# Antibody variants against the RimO N-terminal domain

The target is the MTTase N-terminal domain of ribosomal protein uS12 methylthiotransferase RimO from Nitratidesulfovibrio vulgaris.

Target sequence: ISVYSISLGCPKNRVDTEHLLGSLGVAVQPVEHLSRADVVLINTCGFILPAVEESVRTIVETIDDLSGLRKRPLLAVAGCLVGRYGAKELASELPEVDVWLPNQDITAWPAMLAHALK

Starting antibody Fv, numbered sequentially along each chain: VH: QVQLVQSGAEVKKPGASVKVSCKASGYTFRRYKIHWVRQAPGQGLEWMGLINPNSRYTKYNEKFRGKATMTSDTSASTAYMELSSLRSDDTAVYYCARSQYYIFKLDYWGQGTTVTVSS VL: DIVMTQSPSTLSASVGDRVTITCKASQDIETFLAWYQQKPGKAPKLLISDATSLESGVPSRFSGSGSGTEFTLTISSLQPDDFATYFCQQVDFLTPTFGQGTKLEIK

Predicted starting complex, target first:
């Protein structure tokens, strides 16, 4: 599984992204370009207003970038934005996101991503 | 060069309806929310509700539930607000304004539409 | 809903004065606050977002401060163009609310 990741906000989000990729083990290959990814993962921040604005902007811009690809990667969004507003509310506003990952249990993320890829 | 241009002033009798339009330009219409804000003569700003033009999701201030109906036409880059069963205390200037998702700072505003309700 | 309370309701001042307008939120809104300026017959104009960040084109004599429940807008040296009504607004959650406004009048 090829993963392109974007970690926003604080160093904790980068650490959480690295732990996720490590826990998926040899099945996950990081890639440096959106067009080569099976999954695009955005790990968001939502502790302060500029972080929420950056997170929403990044998601919307990524949706637009993905719409131009012949093989569209699965778009997964995680992090504090999801915890702040809840996956239900976010899904109703941004239906182009395929998976909203709760920030309470990052150990569940690999199974959620594997299920969504089916 | 983001711009929101609203329909012209309206004079209505009690019991009538009015539909105010808000035409957007200079940005991707479906990617921003449109809010409606009321200002009665000599009064402050009162948030009425919003519409997400992409999903057509709406949220209303409870005070205006059943009074206002917010819709949009993405192909025309236009948002609408219809007020029903008009009363004299619905006399106000009605503004549309734009925000991002979840951060409701209103960075661009329409010029306002005056609705006057009198017998 | 979060109630935003501004003080004073009306403020009289002279050109060159330093003025301060206060906005109090009924609960902690972190820095999720905006300030608007409205001149008679015109739509409001966004001045400050995130409690302290000036929007593009806003003169540096305007400043915002505060977090949590108490916020201030300060004009360091009042100019003739600054006589207007000012509103604060909490900008988080699905039901945004405005303060009742502060009218800044020429003395």
């Amino acid at each position: 599984i090829s993963v392109y990741s974007i970690s926003l906000g604080c160093p904790k989000n980068r650490v959480d992204t690295e732990h996720l990729l490590g826990s998926l083990g040899v099945a996950v290959q990081p890639v440096e370009h959106l067009s080569r990814a099976d999954v695009v993962l955005i790990n968001t921040c939502g502790f302060i207003l500029p972080a929420v604005e950056e997170s929403v902007r990044t998601i919307v811009e990524t949706i637009d970038d993905l719409s131009g690809l012949r093989k569209r990667p699965l778009l997964a969004v995680a992090g504090c934005l999801v915890g702040r507003y809840g996956a239900k509310e976010l899904a109703s506003e941004l239906p182009e996101v395929d998976v909203w990952l709760p920030n309470q249990d990052i150990t569940a993320w690999p199974a959620m991503l594997a299920h969504a890829l089916k | 060069q983001v711009q929101l241009v609203q329909s012209g002033a309206e004079v209505k009798k009690p019991g009538a309806s009015v539909k105010v339009s808000c035409k957007a330009s200079g940005y991707t219409f479906r990617r921003y929310k449109i809010h409606w804000v009321r200002q009665a003569p000599g009064q402050g700003l009162e948030w009425m509700g919003l519409i997400n033009p992409n999903s057509r999701y709406t949220k209303y201030n409870e005070k205006f539930r059943g009074k206002a109906t917010m819709t949009s036409d993405t192909s025309a880059s236009t948002a609408y607000m219809e007020l029903s069963s008009l009363r004299s205390d619905d006399t106000a200037v009605y503004y549309c304004a734009r925000s991002q998702y979840y951060i409701f700072k209103l960075d661009y505003w329409g010029q306002g539409t005056t609705v006057t309700v009198s017998s | 809903d979060i109630v935003m309370t501004q003080s004073p309701s009306t403020l009289s001042a002279s050109v060159g004065d330093r003025v301060t307008i206060t906005c109090k939120a009924s609960q902690d809104i972190e820095t999720f606050l905006a300030w608007y300026q409205q001149k008679p017959g015109k739509a409001p104009k966004l001045l400050i977002s995130d409690a302290t960040s000036l929007e593009s084109g806003v003169p540096s004599r305007f400043s915002g401060s505060g977090s949590g429940t108490e916020f201030t807008l300060t004009i360091s040296s009042l100019q003739p163009d600054d006589f207007a009504t000012y509103f604060c607004q909490q900008v988080d959650f699905l039901t945004p609310t405005f303060g009742q406004g502060t009218k800044l009048e020429i003395k």

All structures and binding effects here are computed, not measured, and may be mistaken.

## 1. Heavy R31V

What does heavy R31V do in CDR-H1?

The modelled interface deteriorates, so the starting design stays. Heavy R31 lies against target V60 and forms salt bridges with target D64 and E96. The mutant cannot be placed reliably, but a short, uncharged valine presumably forfeits that charge pairing.

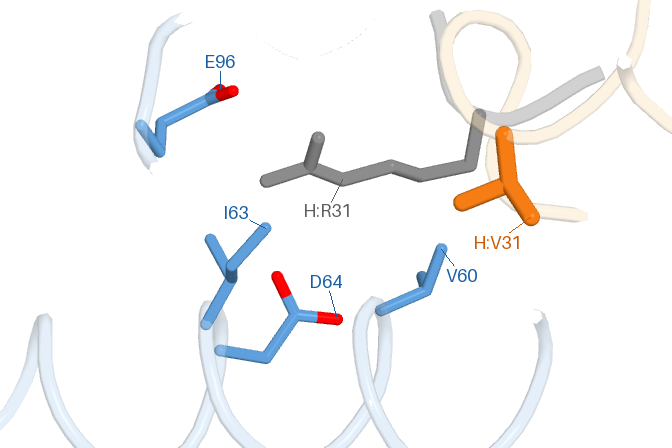
Heavy R31V laid onto the earlier pose, with the old side chain gray, the new one orange, and target V60, I63, D64 and E96 blue. Here and below, any dashes link polar atoms that lie close in one sampled model; the text counts only contacts that most of the models share.

## 2. Light F32W

How does a larger ring, light F32W, fare in CDR-L1?

It brings a predicted gain and is carried forward. Tryptophan keeps the phenylalanine's contacts with target L49, V52 and R84 but gives up I48. Elsewhere, heavy S55 meets target P95 and heavy Y101 meets target V56, while heavy Y102 loses its hydrogen bond to the target L90 backbone. The broader ring may cover this largely hydrophobic patch more fully.

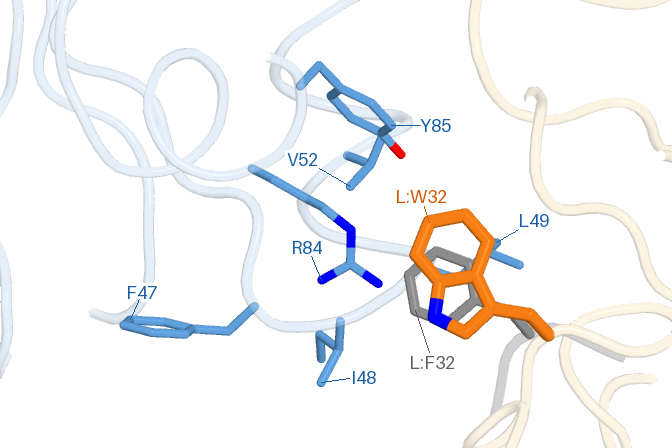
Light F32W beside target I48, L49, V52 and R84.

## 3. Heavy N52R

What follows from heavy N52R in CDR-H2?

The modelled interface improves, making this mutant the best design so far. The asparagine hydrogen-bonds to both the backbone and side chain of target E93. Arginine keeps the backbone bond and adds a salt bridge to target E96, suggesting that positive charge suits this acidic patch. Neighbouring contacts shift too: heavy Y57 gains target S92, while heavy S55 leaves target P95.

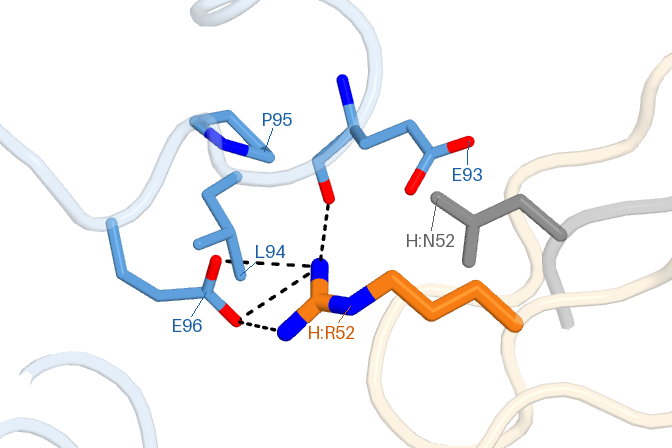
Heavy N52R with target E93, L94, P95 and E96.

## 4. Light F93S

Does light F93S, in CDR-L3, make a difference?

The swap is predicted to be neutral and is not kept. The phenylalanine only grazes target Y85, and serine makes no lasting contact, so there seems little to lose.

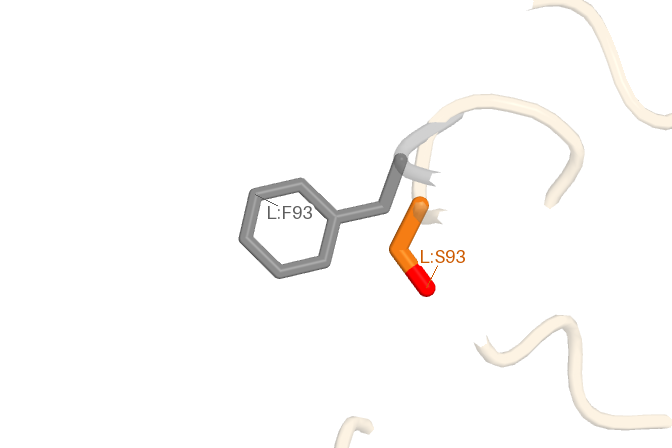
Light F93S, with no target residue near enough to draw.

## 5. Light F93T

What about threonine at the same position, light F93T?

The modelled interface holds about level, and the best design so far stands. Threonine does rest against target Y85, but this contact apparently adds little.

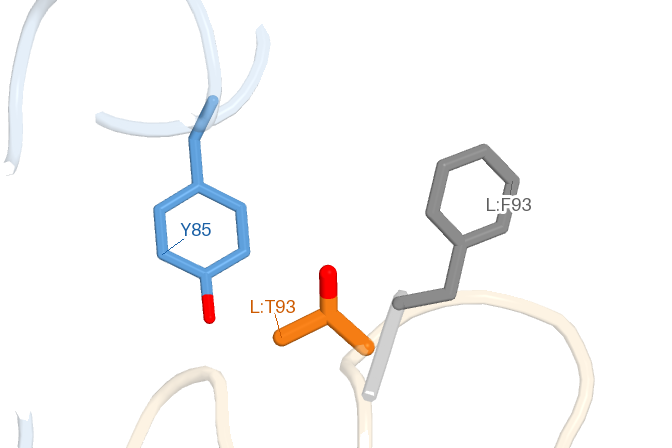
Light F93T next to target Y85.

## 6. Heavy Q100L

What is the effect of heavy Q100L in CDR-H3?

There is no clear predicted change, so glutamine stays. It touches target E53 and hydrogen-bonds to that residue's backbone. Leucine loses the bond but extends its packing to target V56 and R57, and the effects may cancel.

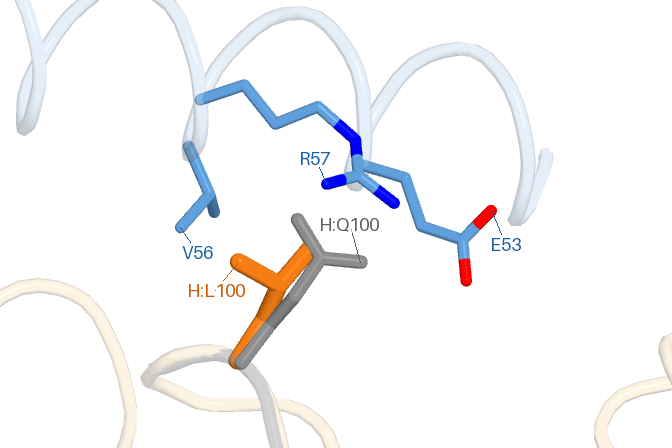
Heavy Q100L alongside target E53, V56 and R57.

## 7. Heavy R31Y

How does CDR-H1 respond to an aromatic swap, heavy R31Y?

The result is a large predicted loss, and the swap is dropped. In the best design so far, heavy R31 lies across target V60 and E61 and pairs with the charges of E61 and D64. The tyrosine mutant has no dependable bound model. Since valine also loses, positive charge probably matters more than bulk here.

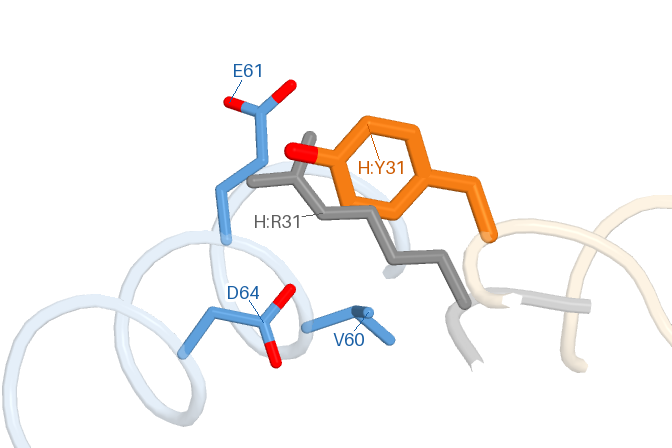
Heavy R31Y near target V60, E61 and D64.

## 8. Heavy I103R

What happens with heavy I103R in CDR-H3?

It is predicted to be strongly deleterious and is discarded. Isoleucine nestles against target L49, V52 and E53, whereas the mutant's placement is uncertain. Despite the nearby glutamate, a long, charged side chain probably fits poorly against the leucine and valine.

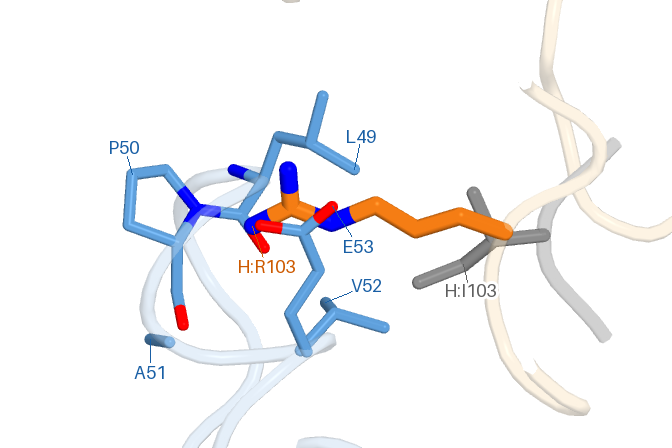
Heavy I103R superimposed on the earlier pose, with target L49, V52 and E53.

## 9. Heavy Y57T

Where does heavy Y57T, in CDR-H2, leave the design?

The swap is predicted to be beneficial and joins the best design so far. Tyrosine contacts target S92 and E93, while threonine merely brushes S92, so its own contacts do not explain the gain. Removing the ring may let its neighbours settle. Heavy R52 moves its salt bridge from target E96 to E93, and heavy N54 takes over the hydrogen bond to the target E93 backbone.

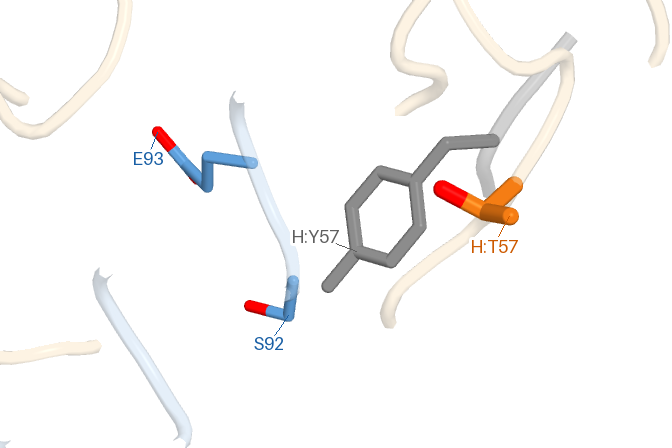
Heavy Y57T beside target S92 and E93.

## 10. Heavy Y101R

What does heavy Y101R do in CDR-H3?

The modelled interface deteriorates sharply, and tyrosine is retained. Its ring rests on target E93 and L94. Arginine keeps the L94 contact and gains a salt bridge to target E96, but leaves E93. Heavy N54 and Y102 also lose their hydrogen bonds to the target backbone at E93 and L90, respectively. The new charge pair apparently cannot repay this disruption.

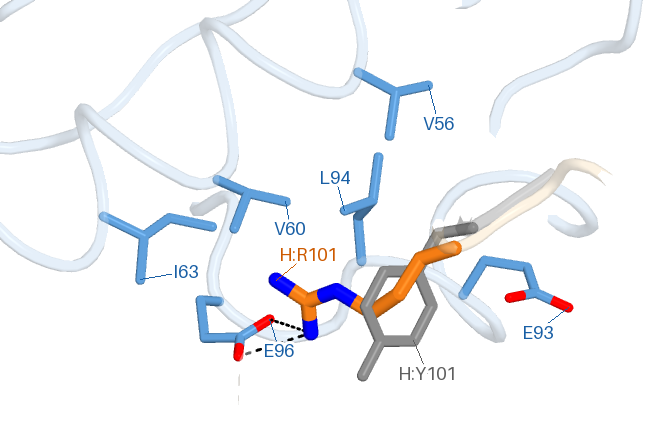
Heavy Y101R among target V56, V60, E93, L94 and E96.

## 11. Light F93S

With heavy T57 now in place, how does light F93S fare?

It is again predicted to be neutral and is left out. The phenylalanine now has no persistent target contact, and serine only skims target Y85. An added contact between heavy R52 and target S92 makes no evident difference.

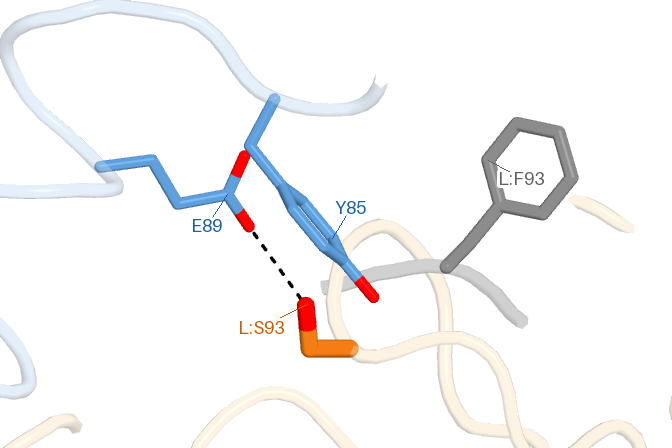
Light F93S, with the old binder laid onto the new pose, near target Y85 and E89.

## 12. Heavy Y102F

What comes of removing a hydroxyl in CDR-H3 with heavy Y102F?

Neither a gain nor a loss is predicted, so tyrosine stays. Both rings sit among target V56, Y85, L90, E93 and L94. Phenylalanine gives up the hydrogen bond to the target L90 backbone, but reaches target L81 and W100 and bonds to Y85 through its own backbone. These additions may offset the missing hydroxyl.

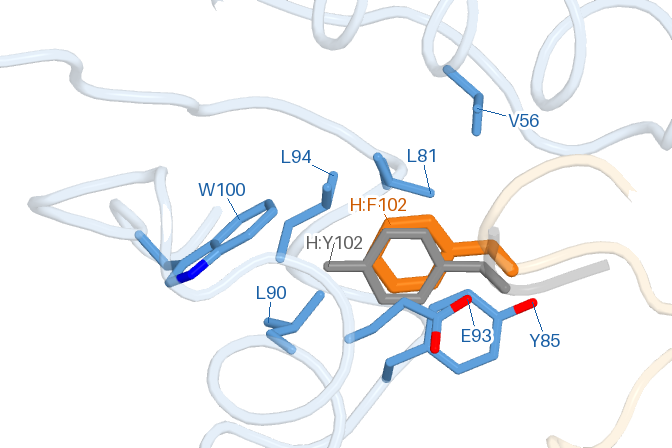
Heavy Y102F among target V56, L81, Y85, L90, L94 and W100.

## 13. Heavy K105V

How does heavy K105V, further along CDR-H3, turn out?

It gives a large predicted loss and is set aside. Lysine forms a salt bridge with target E53, which valine cannot supply. No trustworthy bound arrangement emerges for the mutant, so this explanation remains an inference.

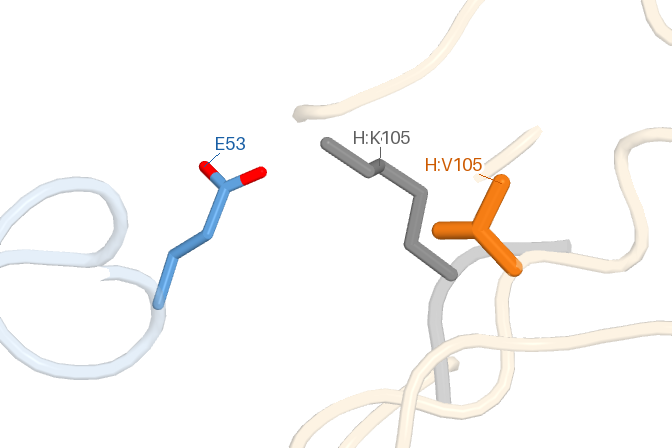
Heavy K105V with target E53.

## 14. Heavy R52Y

What does heavy R52Y mean for the design?

This CDR-H2 swap is predicted to be strongly deleterious, and arginine remains. Tyrosine still touches target E93 but replaces the salt bridge with a hydrogen bond. Heavy K33 also stops packing against that glutamate, and heavy N54 loses its bond to the glutamate's backbone. Arginine outranks both asparagine and tyrosine, which points to charge as the useful feature.

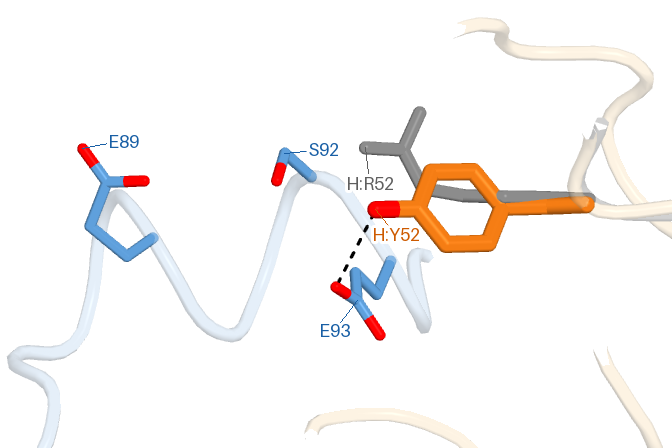
Heavy R52Y near target E89, S92 and E93.

## 15. Heavy N54K

What is the result of adding a charge to CDR-H2 with heavy N54K?

A predicted loss follows, and the swap is not adopted. Asparagine hydrogen-bonds to target E96 and the E93 backbone, whereas lysine simply leans on E96 without a salt bridge. Heavy R31 gains a salt bridge to target E61, and light D50 leaves target P50. The lost hydrogen bonds are the likeliest cost.

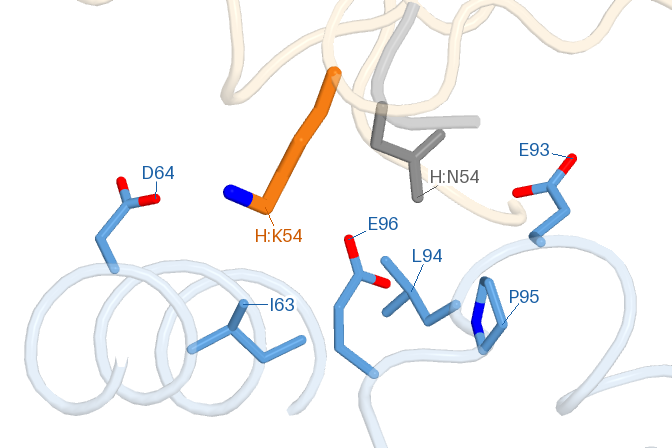
Heavy N54K beside target D64, E93, P95 and E96.

## 16. Heavy T57Q

How does a longer polar side chain, heavy T57Q, fare in CDR-H2?

The modelled interface deteriorates, so threonine stays. Both residues make only glancing contact with target S92, leaving the result unexplained by contacts. Threonine outranks tyrosine too, so a compact side chain may suit this position.

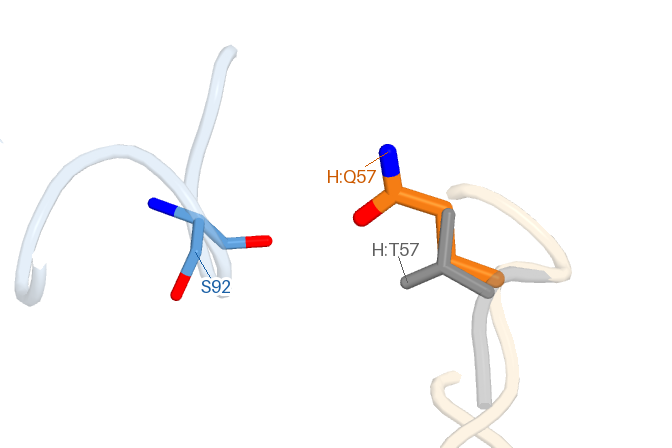
Heavy T57Q next to target S92.

## 17. Light L94K

What does light L94K change in CDR-L3?

The swap is predicted to be neutral and is not carried forward. Leucine and lysine both lie against target E89, and the new charge forms no salt bridge. Heavy Y102 picks up a contact with target W100, without evident benefit.

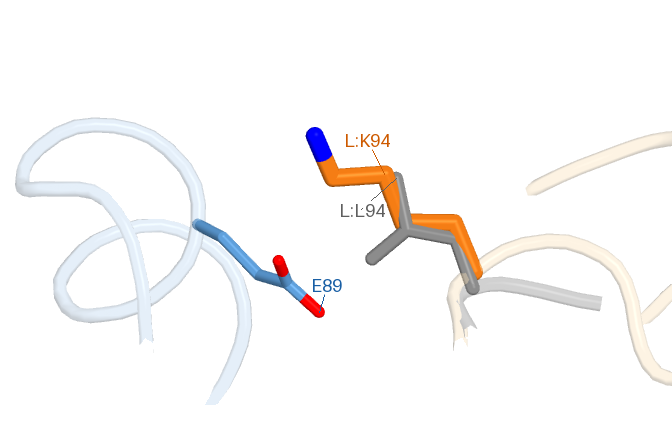
Light L94K alongside target E89.

## The overall best design

The best design combines light F32W + heavy N52R + heavy Y57T. It shows a large predicted gain over the start, and its interface is modelled with confidence.

Final sequence: VH: QVQLVQSGAEVKKPGASVKVSCKASGYTFRRYKIHWVRQAPGQGLEWMGLIRPNSRTTKYNEKFRGKATMTSDTSASTAYMELSSLRSDDTAVYYCARSQYYIFKLDYWGQGTTVTVSS VL: DIVMTQSPSTLSASVGDRVTITCKASQDIETWLAWYQQKPGKAPKLLISDATSLESGVPSRFSGSGSGTEFTLTISSLQPDDFATYFCQQVDFLTPTFGQGTKLEIK

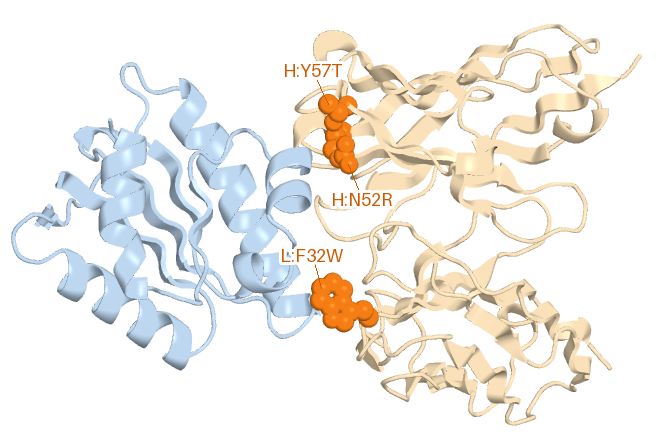
The whole final complex, with the target pale blue, the binder pale orange, and side chains that differ from the start as orange spheres.

## What this target wants from a binder

The predictions favor positive side chains paired with the target's acids: heavy R31 with target D64, heavy R52 with target E93, and heavy K105 with target E53. The model also bridges heavy R30 to target D64, heavy K33 to target E93, and light E30 and D92 to target R84, though no swap tests these.

Around target L49 and V52, they favor hydrophobic heavy I103 and the broad ring of light W32. Near target L94, they favor rings at heavy 101 and 102, with tyrosine or phenylalanine serving about equally at 102. Heavy 54 does better with hydrogen-bonding asparagine, and heavy 57 with compact threonine. Heavy 100 and light 93 and 94 tolerate the swaps tried.

The predictions argue against removing the paired charges or placing a longer side chain at heavy 57. They also disfavor adding positive charge merely because an acid is nearby: at heavy 54, 101 and 103, it appears to displace more valuable hydrogen bonds or packing.